User: What surface of dephospho-CoA kinase from Bacteroidota does this 89-residue minibinder cover?

Target: MIVLGITGTLGAGKGTIVAYLKEQYHFKHYSVRAYLTAVIEARGLPVNRDSMVLVANELRAKYAPSFIVDELYEKAAKEGHPCIIESIRTPGEVESLRAKKSFRLLAVDAQAEIRYHRIVGRNSATDHVSYEEFIANEQREMNAVDPHKQNLSKCMEMADYHLDNSENLEHLYAQVETLIKKILP

Starting binder: DEISEEQREALEDLIEIAEEVLFDDEDAFELLAEEAREVLESGSLEKFKKLRSLLGFYILRLEEEGEDSSEFKEHFAKLNKFIEEIKSR

The predicted pose of the binder on its target:
């Protein structure tokens, strides 16, 4: 049994890799958000940011900062299927999962111009964020020592495997296939 | 320039939301909170536009990660309203 974590820059294609692994190799998909949603619903509370913070902080304080991803790992280990744990956000979570058997972290990145064009292809807030604004804001995070950017950079440095999604899907999938040969029996 | 009471309340609420820790101390959007504080100090159209741009960037990040962005989207709408009001002066 193998447990994959996936991290990467905005627009790099984490979802594409998850979908590929689920479809071609039947990986199970676990997420921190889905876990917290289930806990919140079981308590009869509405699901929103406030309840997410309340439950996450309660669990972290009662047990450990990495508790939620540790629980996802234990669920995956009990089921025994190859799986993906989504929403790993901090180096501490990576360290906890790495201390367990069979965990591997993937990092995916791509050129900023390519990442931006992928985001613009969605219907959401793309009309309100220009390429120049996207780059300026990404640079401000890098220069302002934004904690979110620091965590991402550190997690990507900790990754066992690095994938480049600056080209086409065929190129990305070839990298995934090479990786799968290394990690599956 | 002069911040209306409505603008002040919206900016203070955005700062609170941006500084709220979700999973670890490192989830806070410190840069967003800092930019919102600069708008409270100056109230200039340019600062409102910069804040809107940064907020839009964080909304895209939250959506890419599958996270709840609804409160930030509400503030994005308020910033658009304030910017249009300032432009009409």
């Amino acid at each position: 049994m193998i447990v994959l974590g996936i991290t990467g820059t905005l627009g790099a294609g984490k979802g594409t890799i998850v979908a590929y692994l689920k479809e071609q190799y039947h990986f199970k998909h676990y997420s921190v958000r889905a876990y917290l949603t289930a806990v919140i619903e079981a308590r009869g509370l509405p699901v929103n940011r406030d309840s997410m913070v309340l439950v996450a902080n309660e669990l972290r304080a009662k047990y450990a900062p990495s508790f939620i991803v540790d629980e996802l790992y234990e669920k995956a280990a009990k089921e025994g299927h190859p799986c993906i744990i989504e929403s790993i956000r901090t180096p501490g979570e990576v360290e906890s999962l790495r201390a367990k058997k069979s965990f591997r972290l993937l990092a995916v990145d791509a050129q900023a111009e390519i990442r931006y064009h992928r985001i613009v292809g969605r219907n959401s807030a793309t009309d309100h964020v220009s390429y120049e604004e996207f780059i300026a804001n990404e640079q401000r995070e890098m220069n302002a020592v934004d904690p979110h950017k620091q965590n991402l950079s550190k997690c990507m440095e900790m990754a066992d495997y690095h994938l480049d999604n600056s080209e086409n899907l065929e190129h990305l999938y070839a990298q995934v296939e090479t990786l799968i040969k290394k990690i599956l029996p | 320039d002069e911040i209306s009471e409505e603008q002040r309340e919206a900016l203070e609420d955005l700062i609170e939301i941006a500084e709220e820790v979700l999973f670890d101390d490192e989830d806070a959007f410190e840069l967003l909170a800092e930019e919102a504080r600069e708008v409270l100090e100056s109230g200039s159209l340019e600062k409102f536009k910069k804040l809107r741009s940064l907020l839009g960037f964080y909304i895209l990040r939250l959506e890419e990660e599958g996270e709840d962005s609804s409160e930030f989207k509400e503030h994005f709408a308020k910033l658009n309203k304030f910017i249009e009001e300032i432009k009409s002066r």

Model: It covers a broad patch of helices and loops, where the target's hydrophobic L10, I119 and F134 lie among charged residues such as R49, R122, R140 and E141. The binder's third helix runs across the middle. All structures and binding outcomes here are computed predictions, not measurements.

User: What do A28N and S53F do in the first round?

Model: Predicted affinity falls. Binder A28, in helix 2, has no steady target contact, while S53, in helix 3, rests against the target's E133 and hydrogen-bonds to its N137. Phenylalanine adds bulk and lacks serine's hydroxyl, a plausible cost. However, the mutant has no reliable pose, and neither mutation is isolated.

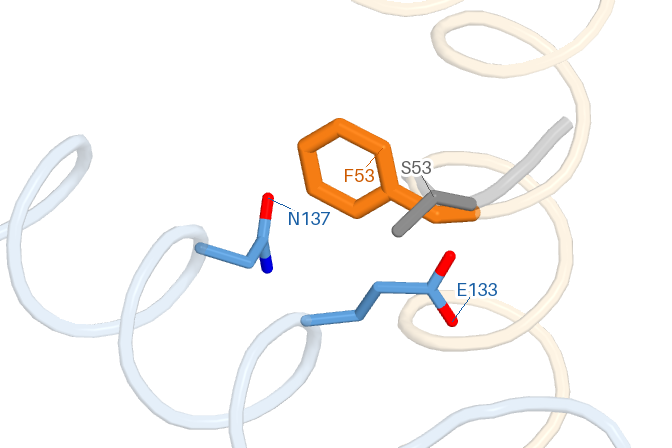
S53F beside target E133 and N137, with the old side chain gray, the new one orange and target residues blue. Only one of the repeated predictions is pictured each time, with dashes for its possible hydrogen bonds; the description keeps to bonds found in a majority of the models.

User: What about F57N with E65D?

Model: The pair is computed to be unfavorable. Binder F57, in helix 3, lies against the target's L10, F134, N137 and E138, whereas E65 only grazes target R89. A small, polar asparagine probably cannot replace the ring's packing, though the new pose is uncertain and E65D may contribute.

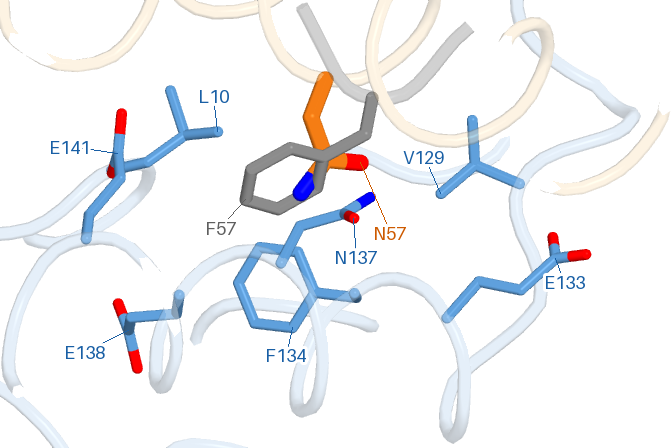
F57N with target L10, F134, N137 and E138.

User: And F57N with F23D?

Model: Predicted affinity falls sharply. Binder F23, in the loop after helix 1, touches target V32 and A56, and its backbone hydrogen-bonds to target R60. Replacing both rings with polar groups may strip hydrophobic packing from separate patches, but no dependable pose emerges to confirm that.

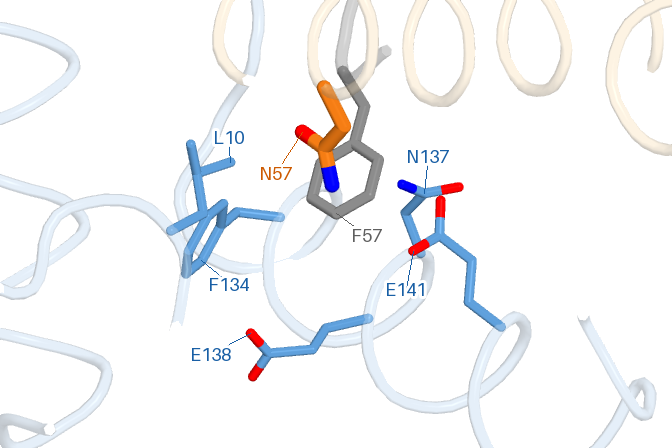
F57N amid target L10, F134, N137, E138 and E141.

User: How do F29L and L60K fare?

Model: Together they are computed to be unfavorable. Binder F29, in helix 2, makes no lasting contact, but L60, in helix 3, leans on target I119. Lysine would bring a charge to that hydrophobic contact, near target R122. That is only an inference, since the mutant cannot be placed confidently.

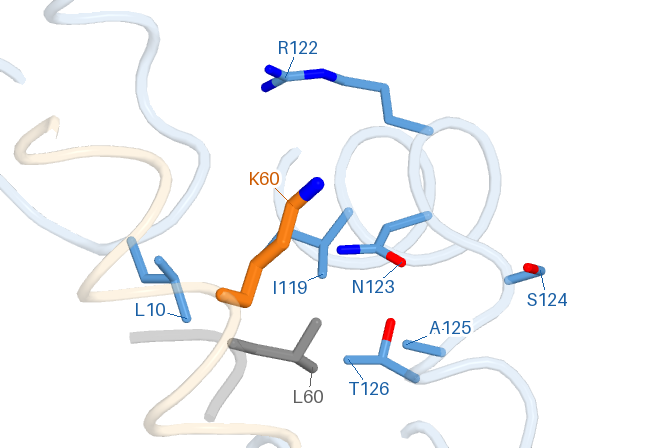
L60K near target I119, R122 and T126.

User: Next, F29N with S53L?

Model: Predicted affinity drops steeply, and the starting design remains the current lead. Like phenylalanine, leucine at binder position 53 is larger than serine and cannot make a side-chain hydrogen bond to target N137. Again the pose is unresolved, and F29N could share the cost.

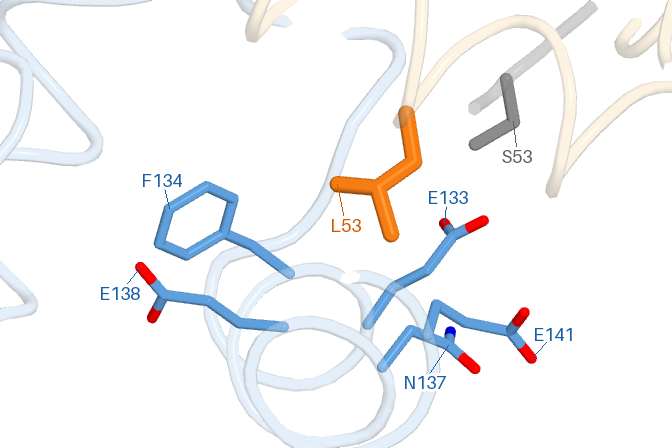
S53L with target E133, F134 and N137.

User: What happens with L60M and E67D?

Model: Predicted affinity rises, and this becomes the current lead. Binder M60 keeps leucine's contact with target I119 and also reaches T126, V129 and F134. Its flexible, uncharged chain seems to fit this largely hydrophobic patch. In the binder's loop, D67 brushes target R89 as well as R33, while binder E65 gains a salt bridge to target K14. Neither mutation can take sole credit.

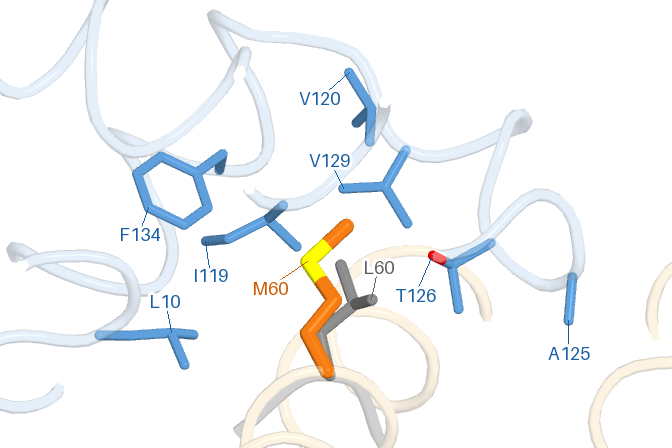
L60M among target I119, T126, V129 and F134.

User: And E35D alone?

Model: It is computed to be favorable and joins the current lead. This helix 2 position forms a salt bridge with target R140 before and after shortening. Elsewhere, binder F23 gains packing against target R60, while binder D24 loses its salt bridge there. These contacts do not clearly explain the gain.

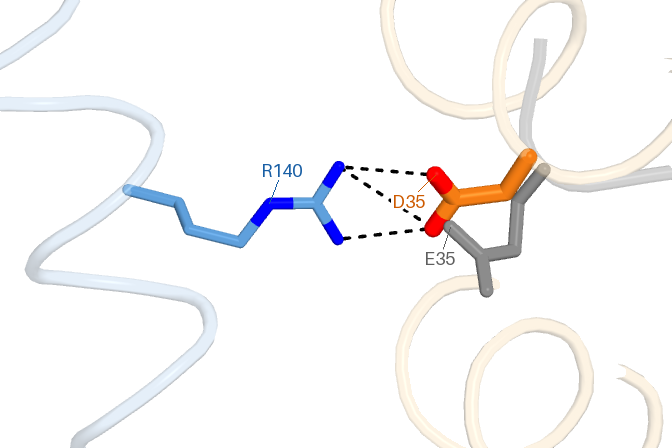
E35D beside target R140.

User: What do D27V and F76Y bring?

Model: Predicted affinity rises, so both enter the current lead. In helix 2, binder D27 has no stable partner, whereas valine packs against target H148 and K149. In helix 4, binder F76 rests on target H128; tyrosine instead lies against T126 and hydrogen-bonds to the H128 backbone, presumably through its added hydroxyl. Binder E20 and L22 also gain contacts with target N57. Either mutation could be responsible.

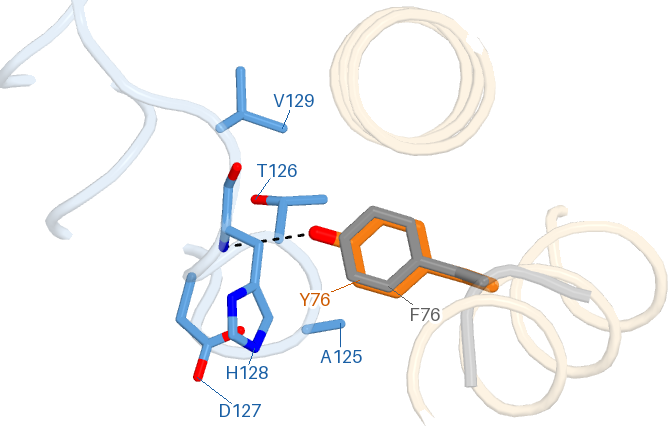
F76Y along the target loop from A125 to V129.

User: How does F57P compare with that lead?

Model: It is computed to be unfavorable. Binder position 57 gives up target L10, F134, N137 and E138, touching T126 and V129 instead. Proline lacks the ring's broad face and may also distort helix 3. As with asparagine, lost aromatic packing is a likely cause.

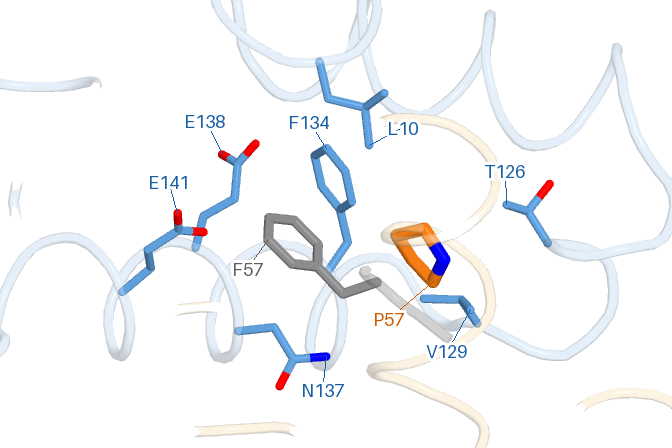
F57P with target L10, T126, V129 and F134.

User: What about F57Y together with F29Y?

Model: Predicted affinity is essentially unchanged, so neither is kept. Binder Y57 retains the packing against target L10, F134, N137 and E138, while Y29 still finds no steady partner. This suggests the aromatic ring is what position 57 needs.

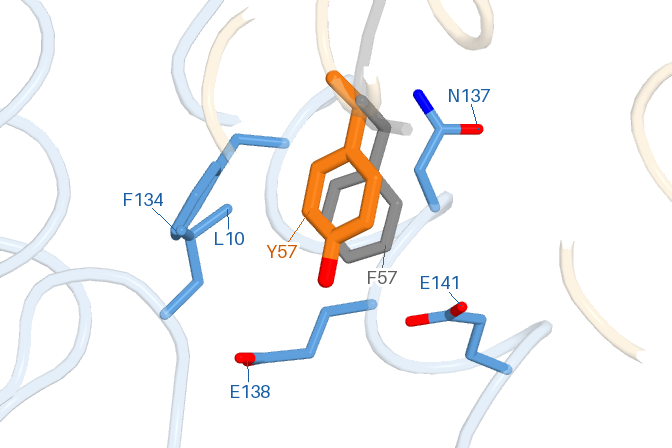
F57Y against target L10, F134, N137 and E138.

User: And I59V?

Model: It is computed to be neutral and is not retained. In the binder's helix 3, valine touches target T126 just as isoleucine does, so the extra carbon appears dispensable.

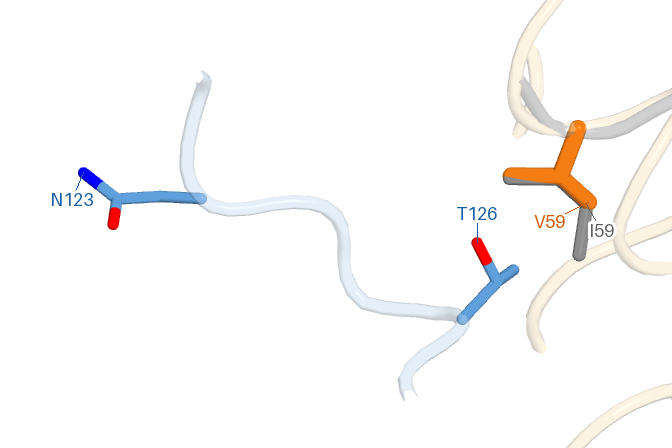
I59V near target N123 and T126.

User: What does R52M do?

Model: Predicted affinity falls. Binder R52, in helix 3, lies against target H128, but methionine holds no steady contact. Binder F57 also loses target L10, and binder I59 loses T126. Arginine's long chain and flat end may help seat the helix against the target's loop.

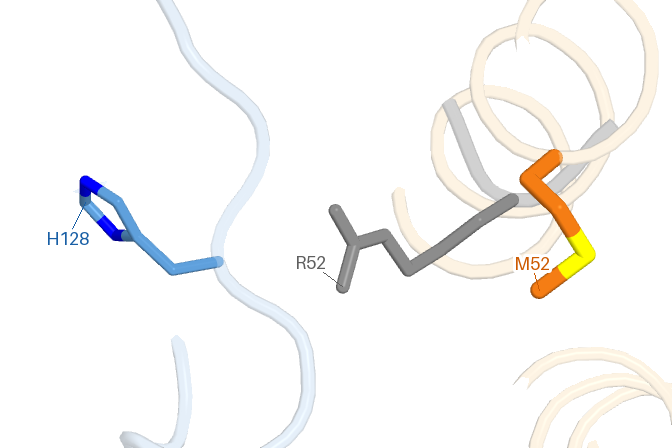
R52M beside target H128.

User: How about F23Y with F29N?

Model: Predicted affinity holds about level, and the current lead stays. Binder F23 now contacts target N57, R60, A61 and P65; tyrosine keeps R60 but otherwise shifts to V32 and R89. The loop seems able to settle an aromatic ring in different ways. Binder N29 only skims target R49, and its tolerance here points toward S53L as the earlier problem, though the backgrounds differ.

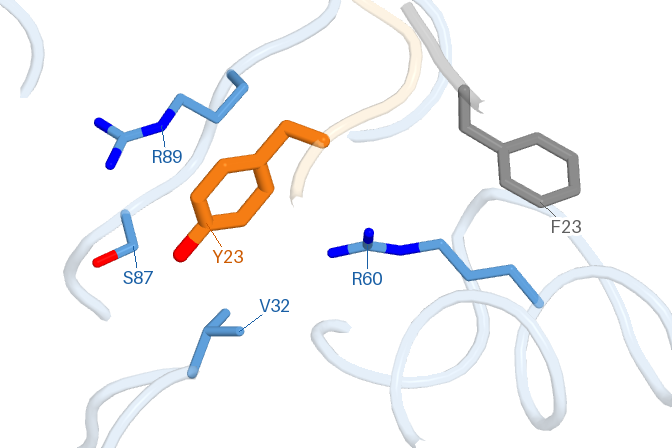
F23Y with target V32, R60 and R89, the old binder overlaid on the new pose.

User: And L54N?

Model: The mutation is computed to be unfavorable. Binder L54, in helix 3, packs against target N137, whereas asparagine makes only glancing contact with N137 and R140. Although the partner is polar, leucine's nonpolar bulk apparently serves better than a potential hydrogen-bonding group.

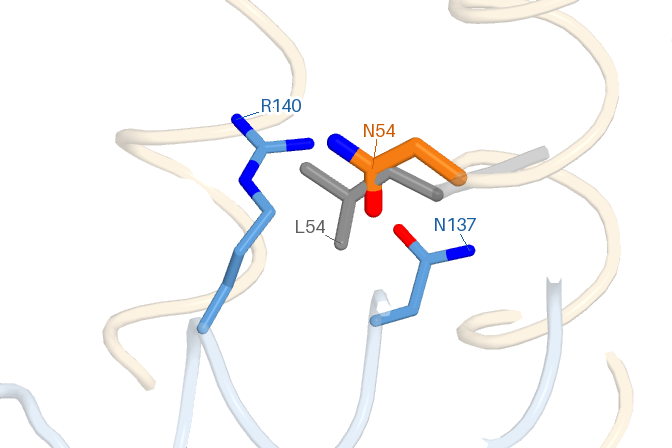
L54N near target N137 and R140.

User: What comes of E71D and F72N?

Model: There is no real change in predicted affinity, so both are left behind. In helix 4, binder E71 sits near the like-charged target D50; aspartate loses that proximity and brushes R49. Binder F72's faint contact with target R49 disappears with asparagine. Both positions look peripheral.

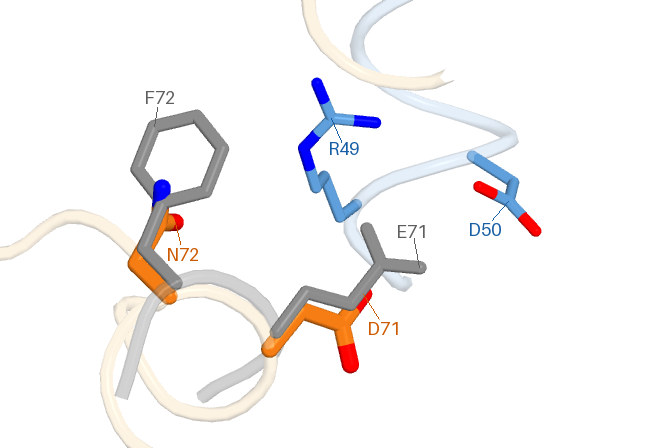
E71D and F72N near target R49 and D50.

User: What if the charge is reversed, with E71K?

Model: That is computed to be neutral and is not adopted. Binder K71 turns the like-charge pairing with target D50 into a salt bridge. Exposed ion pairs often gain little because water competes for both partners, which may apply here.

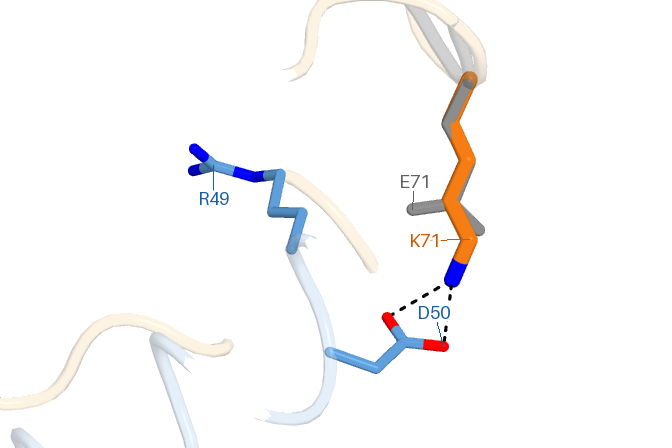
E71K with target R49 and D50.

User: How do A28G and K50F turn out?

Model: Predicted affinity declines. Binder K50, in helix 3, sits near the positive target R140; phenylalanine removes that pairing but finds no steady contact. Binder position 28 grazes target E141 either way, although glycine may loosen helix 2. Binder E20 also loses its salt bridge to target R49 and, along with L22, its contact with target N57. The two mutations' effects cannot be separated.

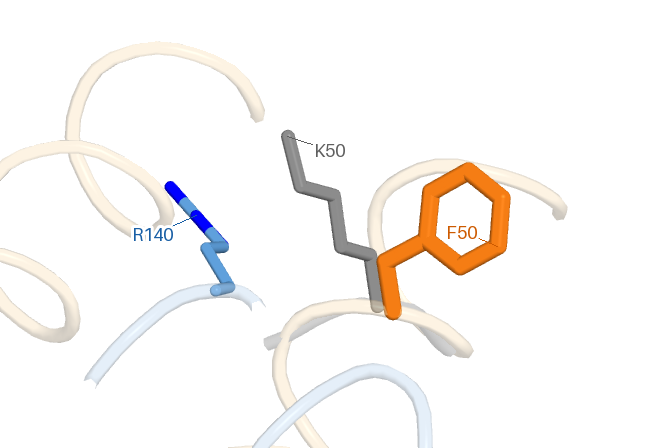
K50F beside target R140.

User: And F29L by itself?

Model: Predicted affinity stays about the same, and the current lead stands. Binder L29 merely brushes target R49, where phenylalanine has no steady contact. This suggests L60K drives the loss in round four, albeit on an earlier background. Binder V27 loses target H148 here, as in other neutral rounds, so that contact seems inessential.

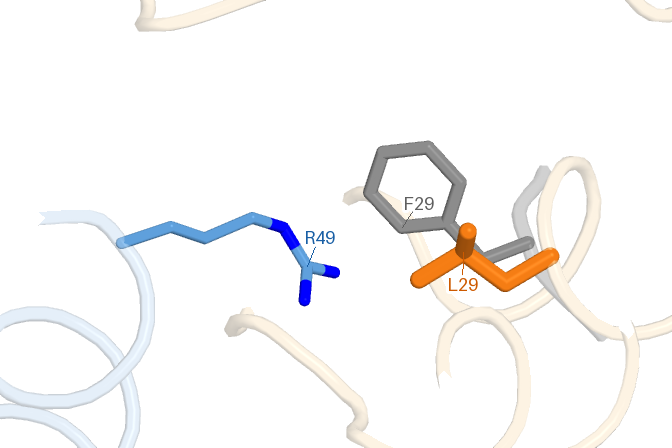
F29L near target R49.

User: Which design is best overall?

Model: The lead from round eight, carrying D27V, E35D, L60M, E67D and F76Y. Its predicted affinity is far above the starting design's, and its interface is modeled with confidence.

Final binder: DEISEEQREALEDLIEIAEEVLFDDEVAFELLAEDAREVLESGSLEKFKKLRSLLGFYIMRLEEEGDDSSEFKEHYAKLNKFIEEIKSR

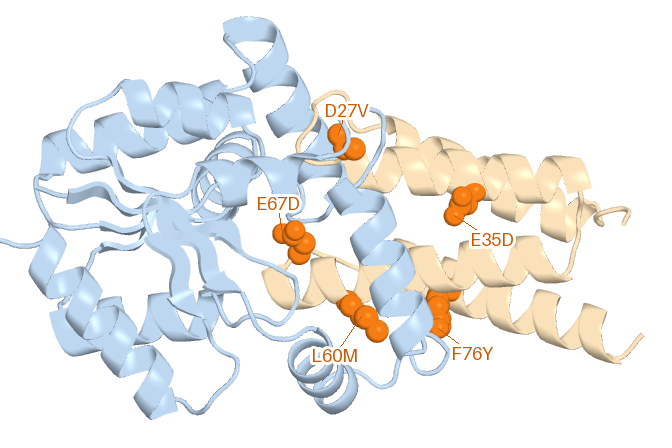
The whole final complex, with the target pale blue, the binder pale orange and side chains that differ from the start as orange spheres.

User: So what does this target want from a binder?

Model: The predictions favor an interface built around the binder's helix 3. Position 57 suits an aromatic ring against target L10 and F134, and position 54 suits leucine against target N137. Binder R52 is preferred to methionine at target H128. Paired mutations suggest a small hydrogen-bonding residue at binder position 53 and a flexible hydrophobic one at 60, reaching target I119 and V129.

Around that core, the best model has an aromatic ring at binder position 23, valine at 27 against target K149, and tyrosine at 76 bonding to the target H128 backbone. Acidic binder residues meet the target's positive charges: D35 pairs with R140, E64 and E65 with K14, and D67 with R33 and R89. Conversely, binder R61 pairs with target E141, though neither it nor E64 is varied.

The predictions argue against proline or asparagine at binder position 57 and asparagine at 54, and more tentatively against bulk at 53 or lysine at 60. The changes tried at 29, 59, 71 and 72 offer no predicted gain, even when they add a salt bridge.